Recognition of a beta strand in a Salmonella protein by a nanobody

An exposed beta strand poses a particular chemical problem. Its backbone offers hydrogen bonds to almost any extended peptide, so a selective partner must also fit the aromatic, aliphatic and charged side chains around it. The target here, a cytoplasmic protein from Salmonella enterica or possibly one domain of it, presents such a site.

The target sequence is MCRGLQEQGDDLTLPRAIDYYATLPTEVAARDLAQDIAALPYGITLVSIRMNDPQQGFMASFISTDAPQQWHMTEITCQLTDLAEKHGGSFDGWGAPVVQA

The starting nanobody is QVQLQESGGGLVQAGGSLTLSCAVSGLTVSSATVGWFRQAPGKEREFVAAITAIEGRTYYTDSVKGRFTISRDNAKNTVFLQMNSLKPEDTAVYYCAATRWYFYGRRWFESWFGYWGQGTQVTVSS

Folding the sequences together gives this model.
Amino acid sequence: MCRGLQEQGDDLTLPRAIDYYATLPTEVAARDLAQDIAALPYGITLVSIRMNDPQQGFMASFISTDAPQQWHMTEITCQLTDLAEKHGGSFDGWGAPVVQA
Amino acid sequence: QVQLQESGGGLVQAGGSLTLSCAVSGLTVSSATVGWFRQAPGKEREFVAAITAIEGRTYYTDSVKGRFTISRDNAKNTVFLQMNSLKPEDTAVYYCAATRWYFYGRRWFESWFGYWGQGTQVTVSS
């Protein structure tokens, strides 16, 4: 079951860059994940695929411009989790700058 | 001029408790994600706990769940790590780290944190 998010106040309602992270066992799996993510209607695009430490696979990083509201992010992260697992990997999480800071 | 200053480390017997503090200046703790990392002798630095910007969601590595509690006091601009039921395996230098980002997820990388304290030694004797 995908992990839920709680709604945060007004400072999460403004659009901002959102980074997403996944770990895949191979570069090919990471590129295949990237194709699946690009087909989603959220405007999430691949930034990089980088080898972690030599025995920890590849980290795929993605970006979108969006407002990270709880219900929206729950839907997105559930789908990213399912897609990462389809390719033998895992969805690691997402991050965004704090706008009012 | 972001500065993080850890305090509260020391020597304690197994089963005991310690509270670590991370006093933050140049950065508002409620607008930052603050974490604790630790490095035992001869080992890589590892994630211990984090409290996220804004809503203050907390995360813990598995080996400390139920024993450690991270919290923050916005008025004092300070983050705390309450460590209970300490074990010799918890012996390490504990580092406070901070970033101006909000994170949600299951893995926590030290590369996400741009600001670091100097560390405080925690030694748990048997």

All structures and outcomes come from computational prediction, and none has been confirmed by experiment. Numbering is sequential along each chain and follows no antibody scheme. Target residues are labelled as such, and all others belong to the nanobody.

At the start, CDR3 lies along the strand, with Arg100, Tyr102, Tyr104 and Arg106 making backbone hydrogen bonds to target Val98, Ala96, Trp94 and Asp92, respectively. Trp101, Phe103, Arg107, Phe109 and Trp112 add packing, while Ile54 of CDR2 meets neighbouring target loops. Each mutant is made from, and compared with, the best design so far, called the incumbent.

W112Y is predicted to be neutral. The smaller CDR3 ring rests on target Tyr21 as tryptophan does, suggesting that either can serve. Arg106 loses its hydrogen bond to target Ser90, and Arg107 takes over its salt bridge to target Asp92. The starting design stays.

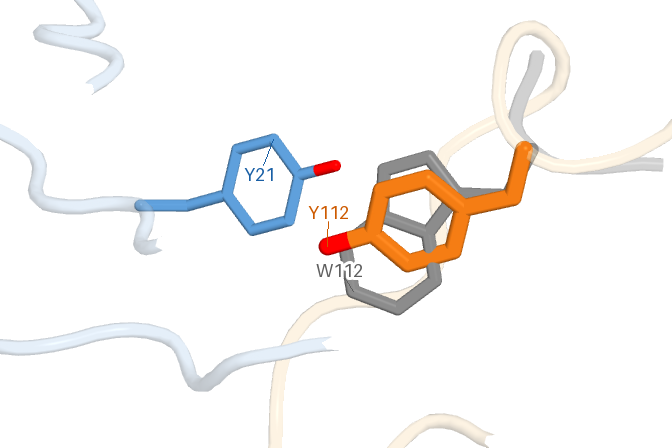
W112Y is shown beside target Tyr21, with the old side chain gray, the new one orange and target residues blue. Here and below, any dashes link polar atoms that lie close in one sampled model; the discussion ignores those that don't recur across predictions.

R100G/G114D scores above the starting design and becomes the incumbent. Position 100 keeps its backbone hydrogen bond to target Val98, and position 114, also in CDR3, has no steady contact before or after. The contacts do not explain the gain.

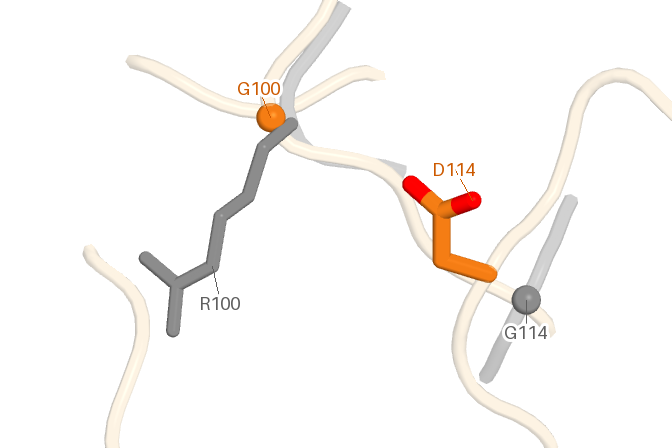
R100G/G114D is shown with no target residue near enough to draw.

I54R is predicted to weaken binding greatly. Isoleucine lies against target Gln8 and Asp10, whereas arginine only grazes target Gln8 and Val98. Despite the nearby acid, a long cationic side chain appears to be a poor substitute for compact packing.

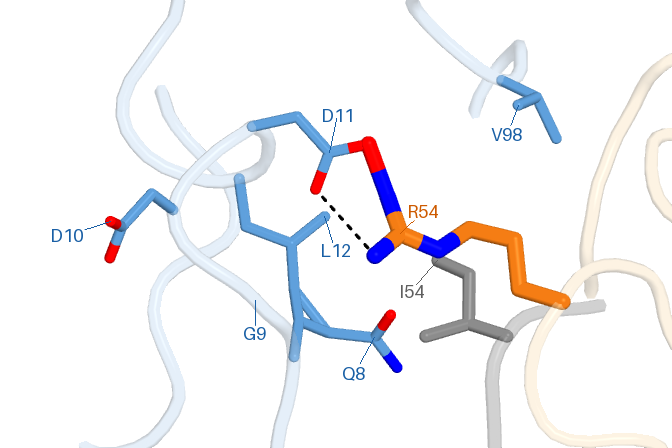
I54R is shown among target Gln8, Asp10, Leu12 and Val98.

Y59N scores level with the incumbent and is not kept. Neither side chain at this CDR2 position engages the target steadily, which probably accounts for the indifference.

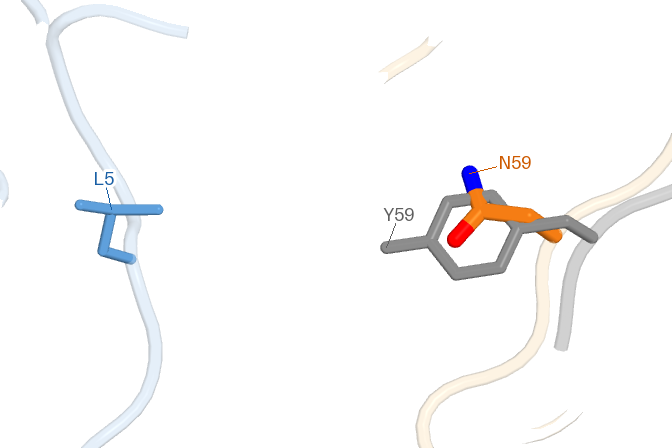
Y59N is shown with target Leu5.

With I54L, the modelled interaction gets stronger. Leucine retains the contacts with target Gln8 and Asp10 and adds target Leu5, Leu12 and Val98. Moving the branch one carbon outward seems to fit the same hydrocarbon bulk better to these aliphatic neighbours. Leu54 is carried forward.

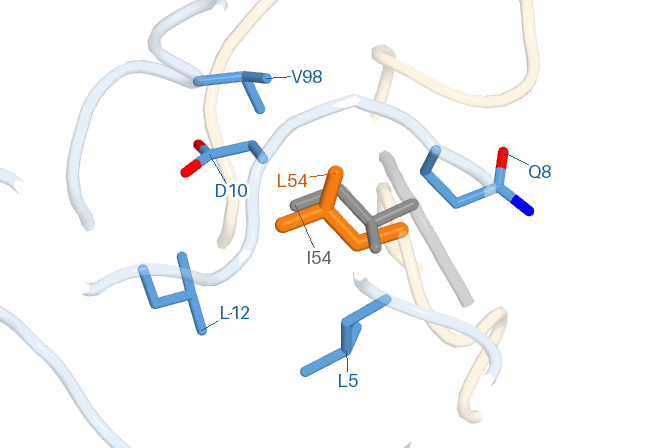
I54L is shown among target Leu5, Gln8, Asp10, Leu12 and Val98.

A53V/Y102G scores far below the incumbent. Gly102 preserves the backbone bond to target Ala96 but has no ring to lay on target Trp94. In CDR2, Val53 presses on target Val98, which alanine only brushes, while Leu54 and Gly100 lose their contacts with that residue. Both the missing ring and crowding by valine may contribute.

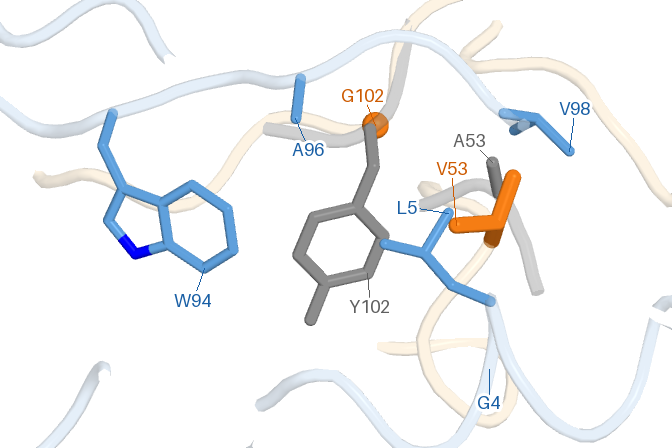
A53V/Y102G is shown with target Leu5, Trp94, Ala96 and Val98.

G100Y/W112Q is inferior by the score. Tyr100 simply maintains the backbone bond to target Val98. Gln112 gives up the packing on target Tyr21, and Phe109 loses touch with target Asp92. Lost aromatic contact is a plausible cause, although the two mutations are not separated.

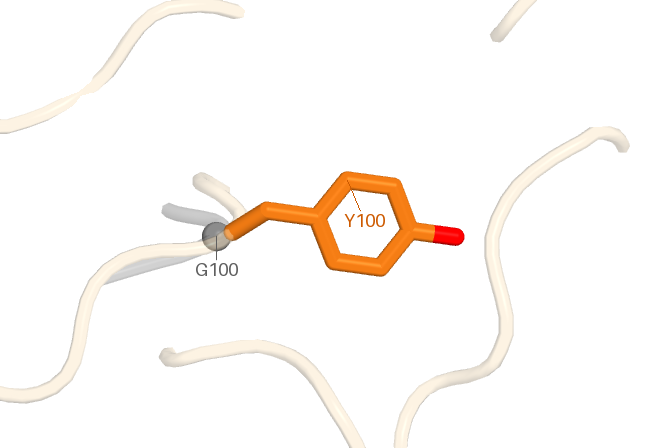
G100Y is shown without target residues, as none lies close enough.

E55G/W112F is predicted to be deleterious. Phe112 still meets target Tyr21, but Gly55 in CDR2 loses glutamate's faint contact with target Leu5, and Phe109 again leaves target Asp92. Either a smaller ring or a more flexible CDR2 could be responsible.

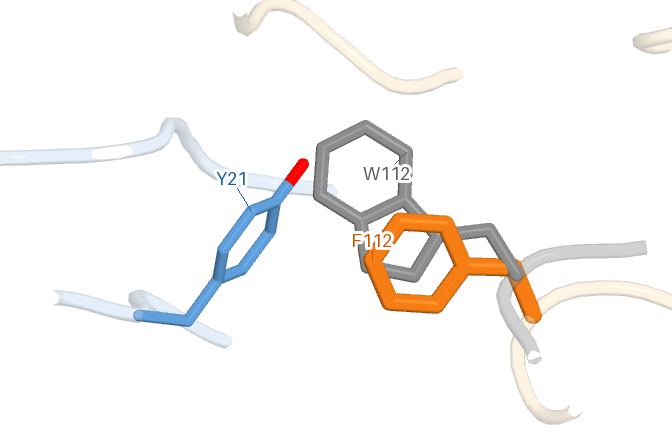
W112F is shown beside target Tyr21.

G100S is predicted to strengthen binding and is adopted. The backbone bond to target Val98 persists. Farther along the loop, Arg106 gains a hydrogen bond to target Thr81 and Arg107 a backbone bond to target Asp92. Serine is less flexible than glycine and may help indirectly by steadying CDR3.

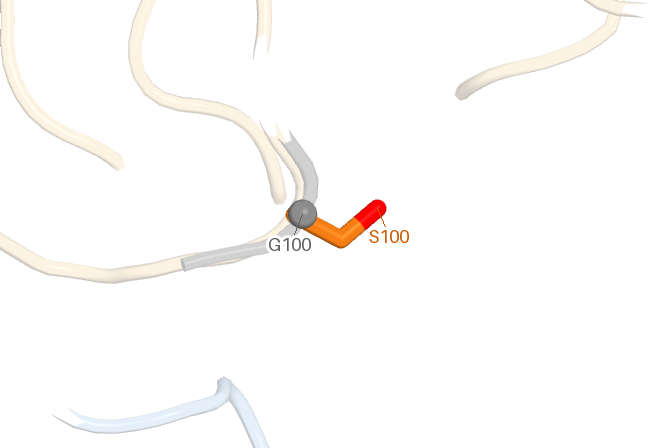
G100S is shown with no target residue in drawing range.

E55D/Y104D is superior by the score, and both mutations enter the incumbent. Asp55 settles against target Met1, whereas glutamate only skims target Cys2 and Leu5. Asp104 keeps both the backbone bond and the packing with target Trp94, so neither requires a ring. The two hydrogen bonds gained with Ser100 disappear, and the improvement cannot be assigned to either aspartate alone.

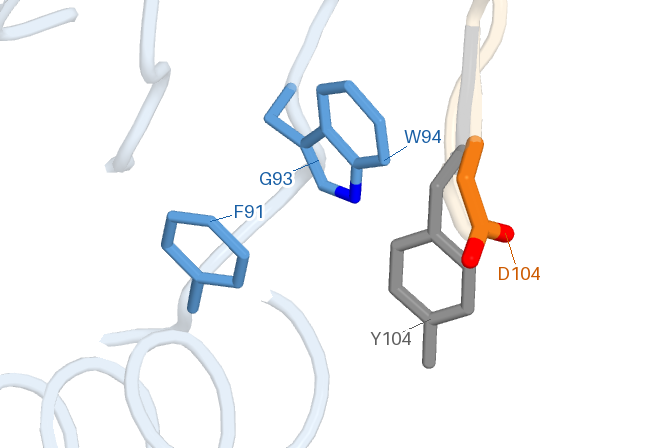
Y104D is shown with target Phe91, Gly93 and Trp94.

Y102D makes the modelled interaction weaker. The backbone bond to target Ala96 survives, but the packing on target Trp94 is lost, and the return of those two hydrogen bonds from Arg106 and Arg107 does not compensate. This single mutation suggests that tyrosine supplies a contact surface that a small carboxylate cannot.

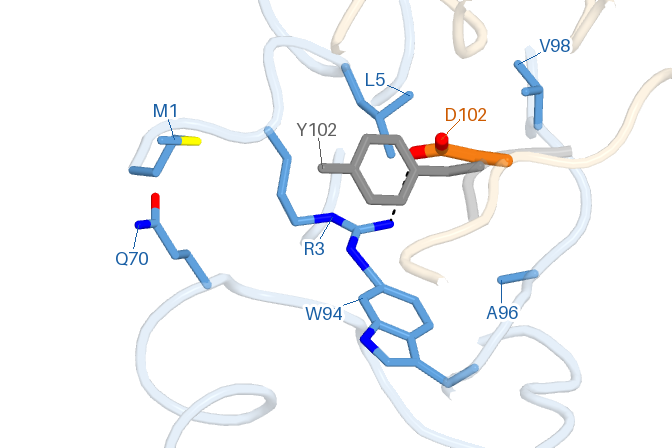
Y102D is shown with target residues including Trp94, Ala96 and Val98.

W101Y leaves the score essentially unchanged, and Trp101 stays. Tyrosine still covers target Gly95, Ala96 and Pro97 but no longer reaches target Asp19, while Arg107 gains a backbone bond to target Asp92. The full indole appears dispensable.

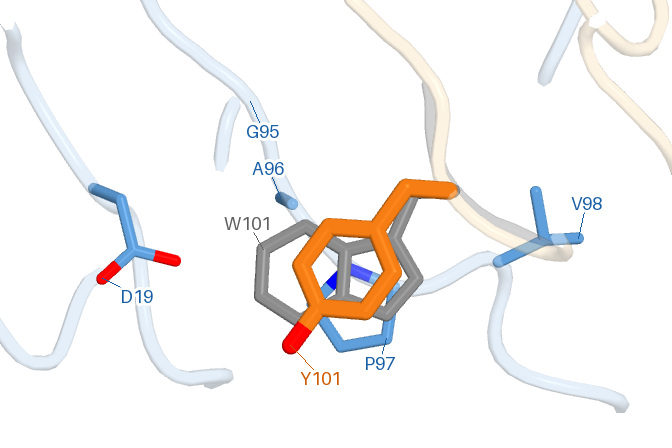
W101Y is shown with target Asp19, Gly95, Ala96 and Pro97.

W101I/Y102L is predicted to be strongly deleterious. Ile101 keeps the packing from target Gly95 to Pro97 and loses target Asp19. Leu102 holds the backbone bond, still meets target Trp94 and adds target Leu12. These contacts hardly explain so large a decline, though branched side chains may fit here less closely than flat rings.

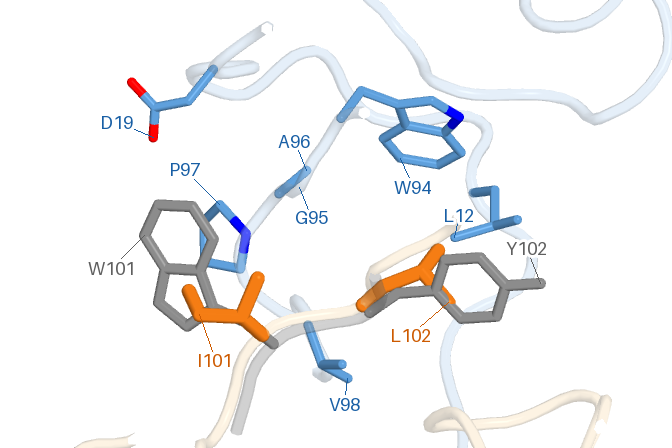
W101I/Y102L is shown with target Leu12, Asp19 and Trp94 through Val98.

D55A/Y102E is far inferior by the score. Ala55 exchanges the packing on target Met1 for glancing contacts with target Gln6 and Gln8. Glu102 remains bonded to the backbone of target Ala96 but loses target Trp94. This echoes Y102D, although alanine may share the cost.

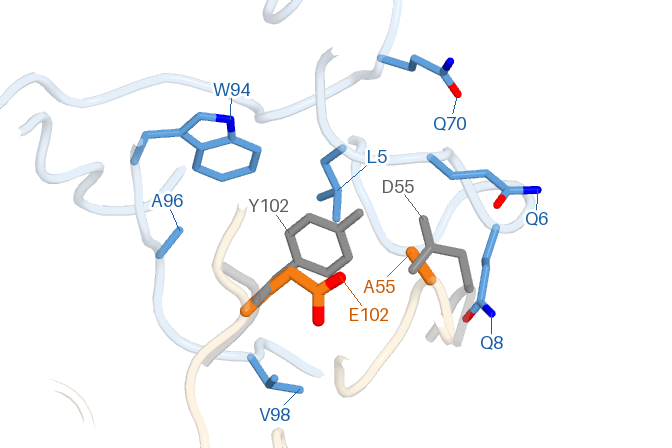
D55A/Y102E is shown with target Gln6, Gln8, Trp94 and Ala96.

W101Q/F103L scores below the incumbent. Of tryptophan's broad footprint, Gln101 retains only target Ala96, and Leu103 merely brushes target Trp94 and Gly95, where phenylalanine rests on the glycine. Ser100 loses its backbone bond to target Val98. At target Asp92, Arg107 trades packing for a backbone bond and Trp112 gains contact. Thinner coverage of the strand probably outweighs these adjustments.

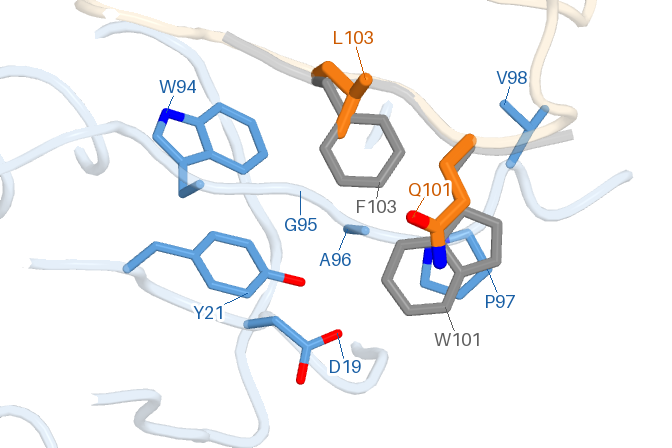
W101Q/F103L is shown with target Asp19, Tyr21 and Trp94 through Val98.

L54D/D55E is predicted to weaken binding. Asp54 leaves target Leu12 and Val98 and scarcely reaches target Gln8 and Asp10, while Glu55 trades target Met1 for a light touch on target Glu7. A carboxylate seems ill suited to leucine's nonpolar patch, but its effect is not isolated.

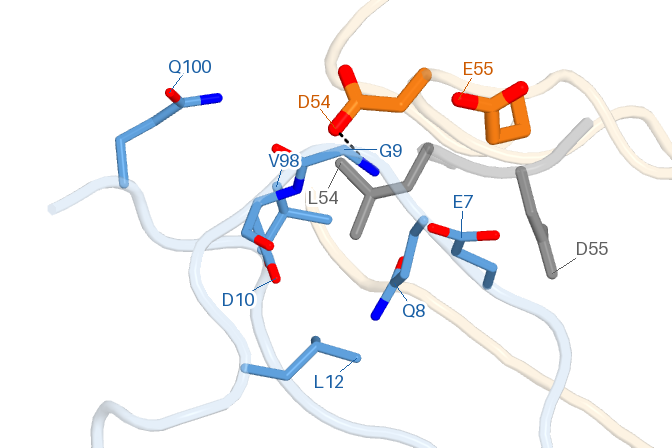
L54D/D55E is shown among target Glu7, Gln8, Asp10, Leu12 and Val98.

With D104Y/F109A, the modelled interaction gets much weaker. Tyr104 keeps the interactions with target Trp94 and adds packing on target Arg3. Ala109 loses phenylalanine's contacts with target Met59 and Asp92, and Arg107 loses its hydrogen bond to target Thr23. Removing the phenyl ring is a likely cause, although the mutant also undoes half of an earlier favourable pair.

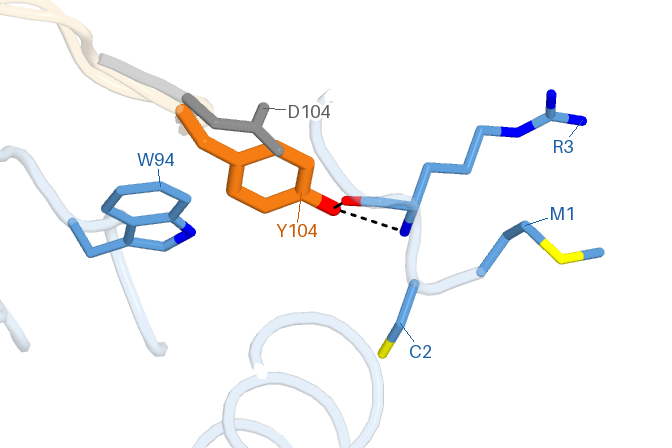
D104Y is shown with target Met1, Cys2, Arg3 and Trp94.

W101R is predicted to be neutral and is not adopted. In place of tryptophan's packing, arginine forms a salt bridge with target Asp19 and a hydrogen bond to the backbone of target Gly95. Arg107 also gains its backbone bond to target Asp92. Polar bonding apparently makes up for the lost aromatic surface.

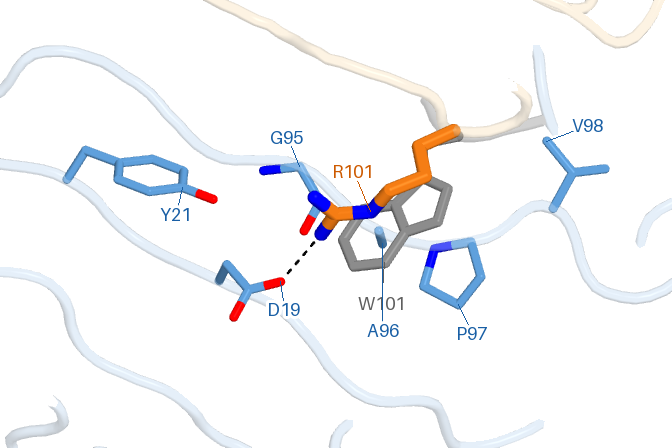
W101R is shown with target Asp19, Tyr21 and Gly95 through Val98.

S100R scores about the same as the incumbent, which stands. The backbone bond to target Val98 is retained, and Arg107 again gains one to target Asp92. Since the original arginine returns without evident cost, the gain from R100G/G114D may owe something to Asp114, though that mutation is never tested alone.

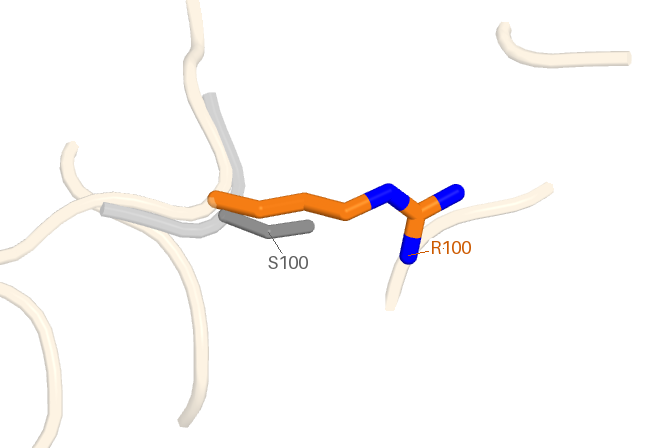
S100R is shown with no target residue close enough to include.

The best design carries I54L/E55D/R100S/Y104D/G114D. It scores far above the starting nanobody, and its interface is predicted with confidence.

Its sequence is QVQLQESGGGLVQAGGSLTLSCAVSGLTVSSATVGWFRQAPGKEREFVAAITALDGRTYYTDSVKGRFTISRDNAKNTVFLQMNSLKPEDTAVYYCAATSWYFDGRRWFESWFDYWGQGTQVTVSS

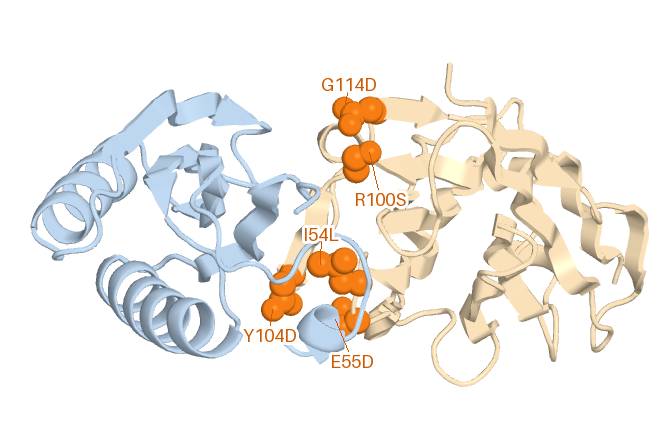
The whole final complex is shown with the target pale blue, the nanobody pale orange and side chains that differ from the start as orange spheres.

The predictions favour a binder whose CDR3 backbone pairs with the target through positions 100, 102, 104 and 106, supported by well-fitted side chains. The clearest preferences are tyrosine at 102, against target Trp94, and leucine at 54, against target Leu12 and Val98. Paired mutations give less direct support for Phe103 on target Gly95, Phe109 on target Met59, and aspartates at 55 and 104. Arg106 and Arg107 complement the charge of target Asp92, although neither is varied.

The models allow more freedom elsewhere. Position 101 accepts tryptophan, tyrosine or an arginine that pairs with target Asp19, and position 112 accepts tryptophan or tyrosine against target Tyr21. At 100, serine is preferred to glycine, and arginine does about as well as serine. The predictions disfavour charge at 54, an acid at 102, and combinations that strip the aromatic ring from 102, 103, 109 or 112. Intact backbone pairing does not make up for those losses.